# A nanobody against a response regulator: reading the interface

A tryptophan, the largest of the side chains, marks this site. It belongs to a β-strand of the target, with helices nearby. The target is a response regulator from an uncultured Tateyamaria species, possibly just one domain of it, and the binder is a nanobody. The structures and binding effects discussed here come from prediction, so treat them as plausible estimates that nobody has measured.

Target sequence: MSGRKIVLVDDDEAYLAALAGELRGDASVHTFGRVVDCLEFLKQKGENVDIICVDLFMPDVQGVDWQLSGLSTIKQIREIYREDAPVIGVLSGMDAVVHIHTCLKNGADWFIEKRFDVKSVADQLLEKPLQPTAVNA

Starting nanobody: EVQLVESGGGLVQPGGSLRLSCAASGRTTSNMLMGWFRQAPGQEREFVALIDLSDGSTDYSDSAKGRFTISRDNAKNTVYLQMNSLKPEDTGVYFCAALILGVIIRPYWGQGTQVTVSS

Structure prediction before any mutation:
Amino acid sequence: MSGRKIVLVDDDEAYLAALAGELRGDASVHTFGRVVDCLEFLKQKGENVDIICVDLFMPDVQGVDWQLSGLSTIKQIREIYREDAPVIGVLSGMDAVVHIHTCLKNGADWFIEKRFDVKSVADQLLEKPLQPTAVNA
Amino acid sequence: EVQLVESGGGLVQPGGSLRLSCAASGRTTSNMLMGWFRQAPGQEREFVALIDLSDGSTDYSDSAKGRFTISRDNAKNTVYLQMNSLKPEDTGVYFCAALILGVIIRPYWGQGTQVTVSS
């Protein structure tokens, strides 16, 4: 069992439930359908979090461009944690190539392809080493 | 595991040119993106250019368009960044990046090569 604490932020309720369902046997999972609720949870700093997965195309609290809303969320997460941030993964559907470099530029550590089956995504979230990329060093 | 080795950095006067190289080794594949990011002291790393090794398509930051050209040599697993009309604002450490597409994409980074544009 990985024992990881994983936060998922996605307004796609079906995807969120499916992924959380695959993870909960092996990880502690917190799910949020709204960015504002996720950020309030993180600001309390009540738990150490290992991975935060943020959907790229969900509305944020400021009404920023929907194509880039996940990037605003990443910036806010890094402001909360500074140098101690958990691994920040971006969840994206098809055509991930179009957005990969923008996500990495804006502080994402991992780019997570939603087009793969939920079991495969969950397995890698449980197994992949938690070392941040050099981009954040 | 992919290793990236950058070369070609140096000191150049404004208006000058440099050509950066990045050689990839290890578990490489044609289903891979390679490119360049740069970082000035006290600033966040910023995107410069990216190339898809499978089809050669490219993308550039606004600051790079018209001055920089990314290219590839797939036989050598190497990408190049030709930098022309260099400005002091281009000063920084240039990191090669490689992205192997898959379920979770974690970038691989080189050690960086210093580019200094100064009179």

Numbering runs sequentially along each chain, with no antibody scheme. Each mutant is made from the current lead, the best design so far, and compared with it. Mutations are always in the binder.

## The CDR3 strand and its neighbours

Initially, the binder's CDR3 loop lies along the target strand that runs from Trp110 to Glu113. The binder's Leu33, Phe37, Phe47 and Asp59 meet a target helix bearing Val97 and His101.

I105V yields a binder predicted to grip the target about as firmly as the starting design. The binder's Ile105 touches the target's Ile100 and Phe111 and makes a backbone hydrogen bond with the latter. Valine, one carbon shorter, loses the side-chain contact with Phe111 but keeps the rest, which suggests that contact is dispensable. The starting design remains the current lead.

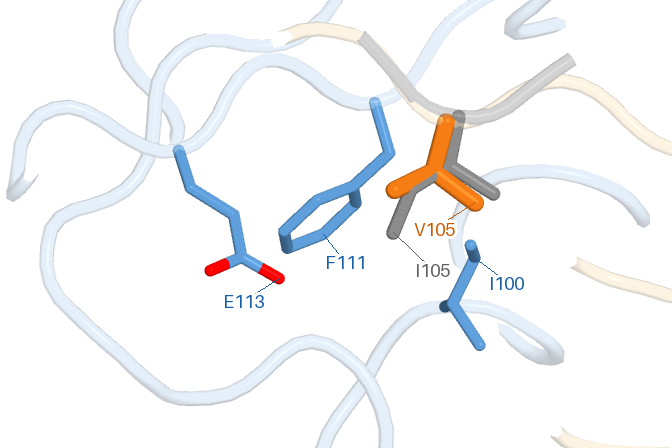
I105V beside the target's Ile100, Phe111 and Glu113, with the old side chain gray, the new one orange and target residues blue. Here and below, any dashes link polar atoms that lie close in one sampled model; the text counts only contacts that most of the models share.

With L33N and V103W, the predicted interaction is strongly disfavoured. In CDR1, Leu33 rests against the target's Val97. In CDR3, Val103 pairs its backbone with the target's Glu113 and nestles among Phe116, Ser120, Val121 and Gln124. The mutant cannot be placed reliably on the target. Asparagine may suit a greasy contact poorly, or tryptophan may be too bulky; either could be responsible.

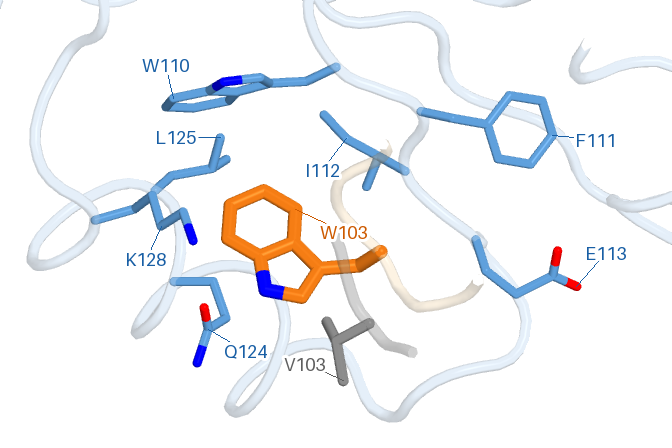
V103W with the target's Trp110 to Glu113, Gln124, Leu125 and Lys128.

I'd call L50V with I105L a predicted loser for binding. Leu50, in CDR2, only grazes the target's His101, while Ile105 sits in the strand pairing, and the mutant has no dependable docked structure. Isoleucine and valine branch at the β-carbon and favour extended backbones. Leucine lacks that branch and may pair less well, although shortening position 50 could also matter.

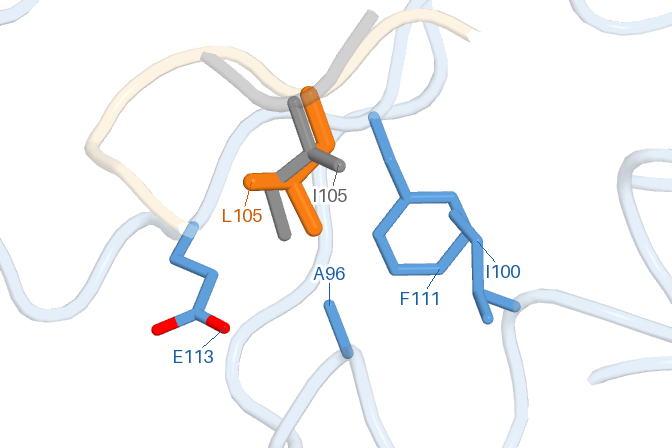
I105L with the target's Ala96, Ile100, Phe111 and Glu113.

Given L33A and R106H, predicted binding drops. The binder's Leu33 covers the target's Val97, and its Arg106 lies against the target's Trp110. Alanine offers far less nonpolar surface, and histidine lacks arginine's reach. Since the mutant's placement is uncertain and both change together, we cannot divide the blame. We keep the starting design.

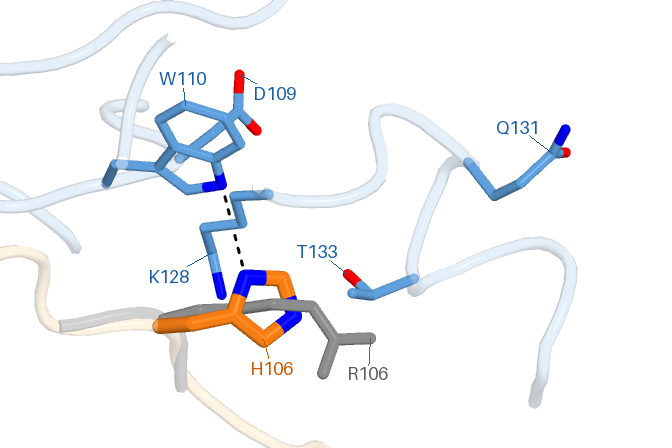
R106H with the target's Asp109, Trp110, Lys128, Gln131 and Thr133.

## CDR2 and the hydrophobic side chains of CDR3

One would expect the D52R mutant to bind more tightly than the current lead. Asp52, in CDR2, has no consistent contact with the target, whereas arginine reaches far enough to brush the target's Val97. So light a touch hardly explains the gain. Charge may contribute, as this part of the target includes the acidic Asp95 and Glu113. This mutant becomes the current lead.

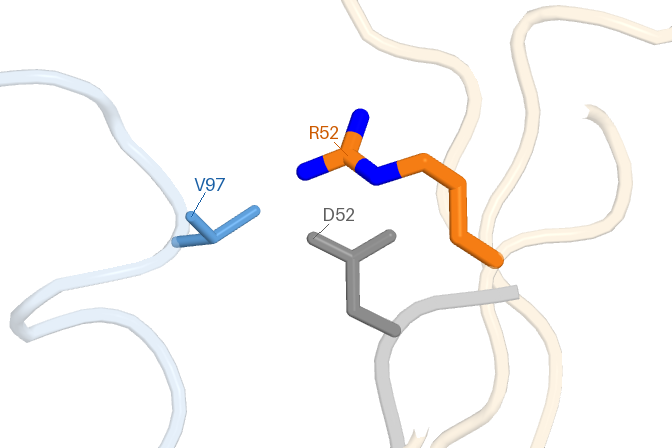
D52R with the target's Val97.

As for I104F, it is predicted to bind much more loosely. The binder's Ile104 fills a pocket formed by the target's Trp110, Ile112, Gln124, Leu125 and Lys128. With phenylalanine there, no convincing complex emerges. Both residues are hydrophobic, so the likely problem is shape: a flat, rigid ring may not fit where a compact branched chain does.

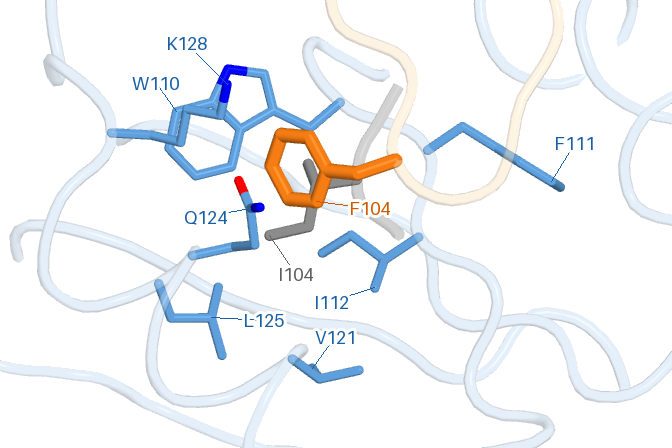
I104F with the target's Trp110, Phe111, Ile112, Val121, Gln124, Leu125 and Lys128.

R52Y with I105L yields a binder predicted to grip far less firmly than the current lead. Arg52 skims the target's Val97, and Ile105 touches the target's Ile100 while pairing with Phe111. The mutant finds no reliable position. Leucine at 105 again accompanies a loss, but again it has a partner, this time one that removes a positive charge. The evidence against leucine is only suggestive.

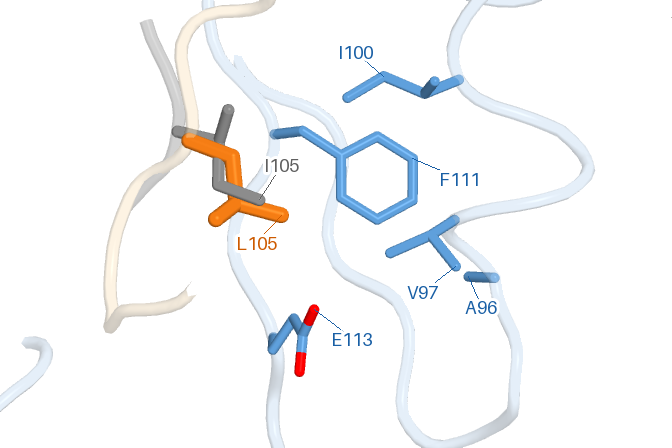
I105L with the target's Ala96, Val97, Ile100, Phe111 and Glu113.

With L99N and Y108N, the modelled interaction is heavily disfavoured. Both sit in CDR3, where Leu99 leans on the target's Ile100 and Tyr108 just reaches its Thr133. The mutant's docking is unresolved. Burying a polar amide against isoleucine is usually costly, which makes position 99 a natural suspect, though the tyrosine could also help support the loop.

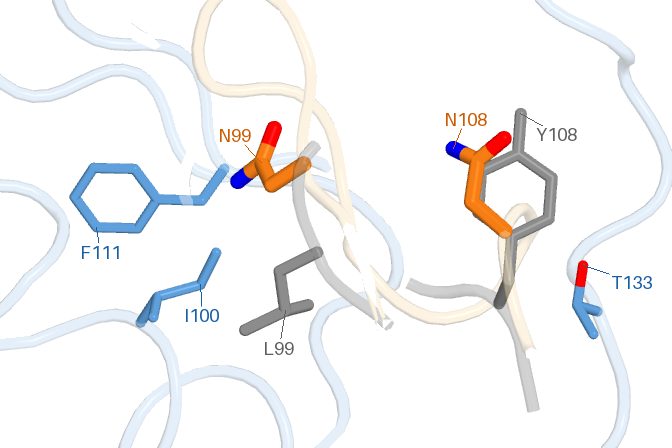
L99N and Y108N with the target's Ile100, Phe111 and Thr133.

I'd call D59T with I100P a predicted winner for binding. In CDR2, Asp59 by now has only a faint contact with the target's His101; threonine exchanges it for a faint one with Val97, a reasonable neighbour for its methyl group. The binder's position 100 makes no lasting target contact as either residue, so proline may act by stiffening CDR3. The binder's Arg106 also gains a hydrogen bond to the target's Gln131. Neither mutation can claim the credit alone, and both go forward.

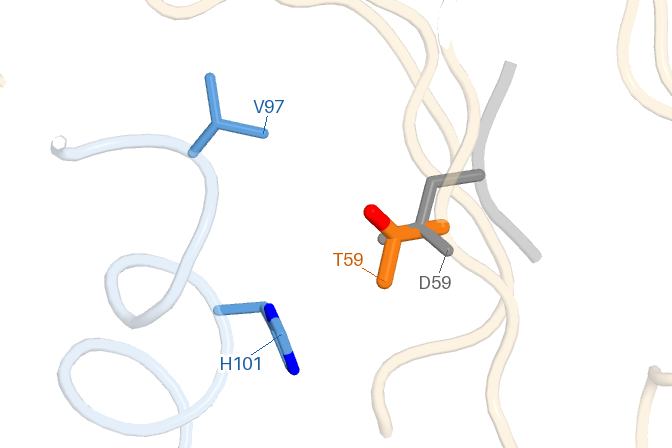
D59T with the target's Val97 and His101.

## Between Trp110 and the Val97 helix

Given G102D and R106P, predicted binding rises. The binder's Gly102 lightly touches the target's Glu113 and Phe116; aspartate settles against Phe116, and its backbone hydrogen bonds to the target's Gln124. Arg106 has contacts with the target's Trp110 and Gln131, including that hydrogen bond, while proline merely brushes the target's Asp109.

The whole binder also shifts. Its Val103 loses the backbone pairing with the target's Glu113 and the contacts with Phe116 and Ser120. In CDR1, Asn31 now meets the target's Phe116, and Leu33 gains the target's Ala96 and Ile100. Replacing glycine and introducing proline both restrict a backbone, so the pair may favour a loop shape that seats better. This mutant is now the current lead.

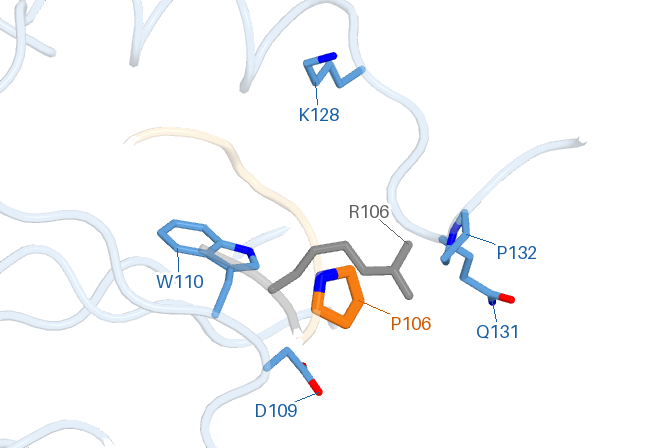
R106P with the target's Asp109, Trp110, Lys128, Gln131 and Pro132.

One would expect the R27L, L50W mutant to bind much more weakly. Arg27, in CDR1, has no persistent target contact, while Leu50 sits just within reach of the target's Val97, Ile100 and His101. No trustworthy arrangement is found for the mutant. Tryptophan may crowd the helix, although an effect of Leu27 on CDR1 cannot be excluded.

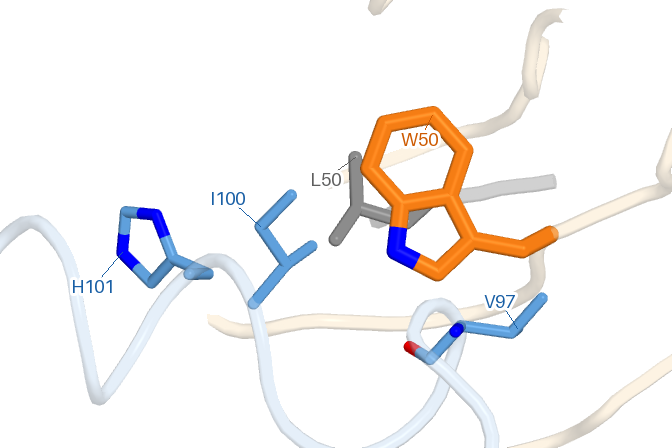
L50W with the target's Val97, Ile100 and His101.

As for L99I with P106Q, it is predicted to bind far more loosely than the current lead. Position 99 keeps its contact with the target's Ile100. Glutamine at 106 replaces proline's glancing touch on the target's Asp109 with contacts to Trp110 and Lys128, including a hydrogen bond to the lysine. But the binder shifts again: its Val103 returns to the target's Phe116, Ser120 and Val121, while Asn31 and Leu33 lose their recent gains. A richer local contact can accompany a poorer interface overall.

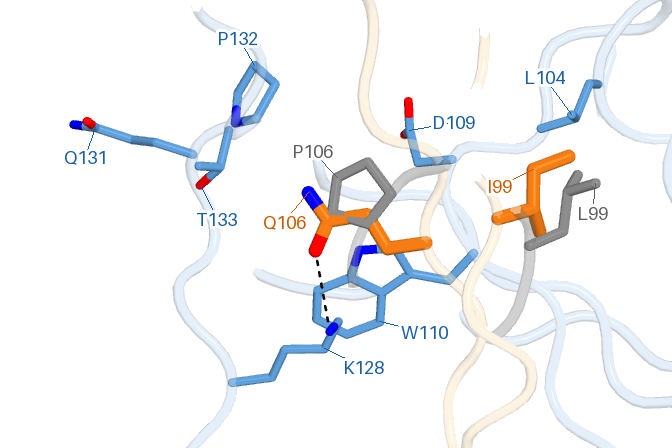
P106Q and L99I with the target's Leu104, Asp109, Trp110, Lys128 and Gln131 to Thr133.

L99I alone yields a binder predicted to grip more firmly. Leucine touches the target's Ile100, and isoleucine, branching differently, reaches Phe111 as well, plausibly improving the hydrophobic fit. Elsewhere, the binder's Arg52 trades a salt bridge with the target's Asp95 for a hydrogen bond to the Met94 backbone, and the binder's Leu33 and Leu101 leave the target's Ala96. This becomes the current lead. It also points to P106Q as the cause of the preceding loss, perhaps because proline holds the loop in shape.

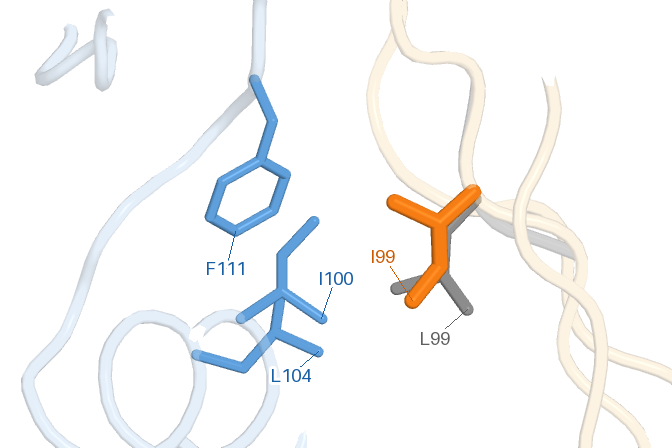
L99I with the target's Ile100, Leu104 and Phe111.

With T59Y, the predicted interaction is strongly disfavoured. The binder's Thr59 now lies against the target's Val97 and Val98, and tyrosine touches the same residues. The contacts do not explain the loss, though the larger ring may be awkward to accommodate. Threonine stays.

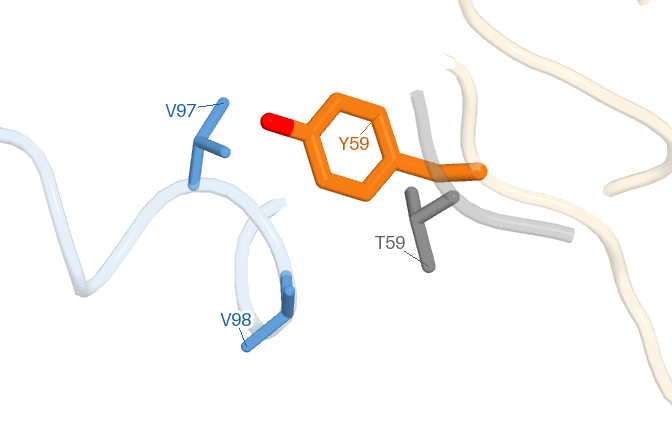
T59Y with the target's Val97 and Val98.

I'd call L33I with I105V a predicted winner for binding. Isoleucine at 33 keeps leucine's contacts with the target's Val97 and Ile100 and adds Ala96. Position 105 is by now peripheral: isoleucine grazes the target's Trp110 and Lys128, and valine grazes those and Asp109. The binder's Arg52 gains contact with the target's Val97 but loses its hydrogen bond to Met94. Better coverage of the helix is a plausible explanation, but the earlier neutral result for I105V came before the binder shifted, so it cannot settle the credit. Both mutations are kept.

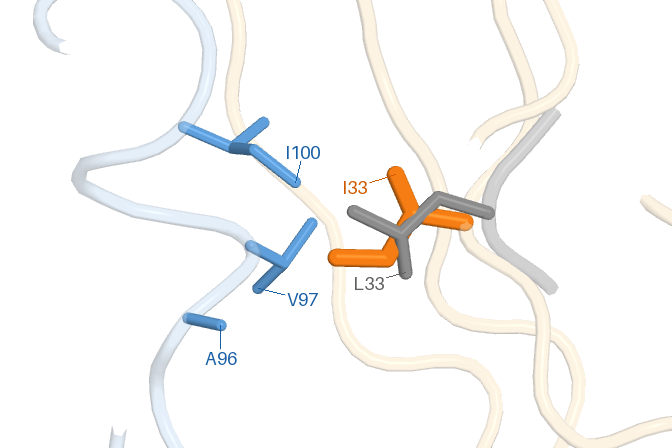
L33I with the target's Ala96, Val97 and Ile100.

## The whole interface

That last mutant is the best overall, with a confidently modelled interface and far better predicted binding than the start. It carries L33I, D52R, D59T, L99I, I100P, G102D, I105V and R106P.

Final nanobody: EVQLVESGGGLVQPGGSLRLSCAASGRTTSNMIMGWFRQAPGQEREFVALIRLSDGSTTYSDSAKGRFTISRDNAKNTVYLQMNSLKPEDTGVYFCAAIPLDVIVPPYWGQGTQVTVSS

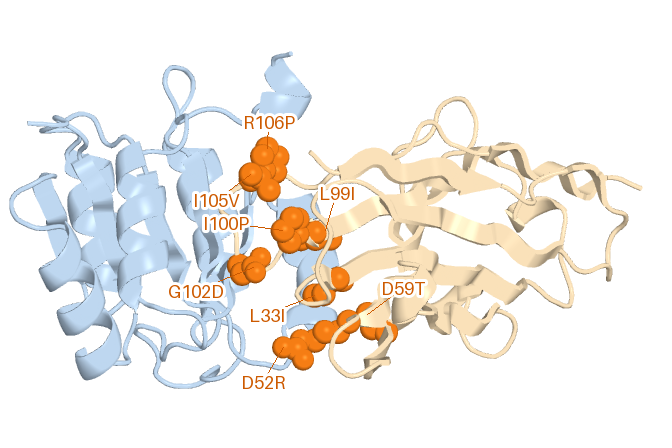
The final complex, with the target pale blue, the binder pale orange and side chains that differ from the start as orange spheres.

The predictions favour compact hydrophobic side chains at two places. The binder's Ile104 fills the pocket beside the target's Trp110. Its Ile33, Ile99 and small Thr59 cover the target's Ala96, Val97, Val98, Ile100 and Phe111, while the framework's Phe37 and Phe47 meet the target's His101.

Around these, the predictions favour arginine at binder position 52, which ends in a salt bridge with the target's Glu113 despite the like charge of nearby Arg115. The binder's Asn31 hydrogen bonds to that arginine and joins Asp102 against the target's Phe116. Backbone hydrogen bonds tie the binder's Leu101 to the target's Glu113, and its Asp102 and Ile104 to Gln124. Proline at 106, which finishes against the target's Pro132, is preferred to glutamine.

The clearest things to avoid in the binder are phenylalanine at 104 and tyrosine at 59. Tryptophan at 50 or 103, tyrosine at 52, asparagine at 33 or 99, alanine at 33 and leucine at 105 are also suspect, though each appears only in combination. On these predictions, the target favours a snug, branched fit over added bulk.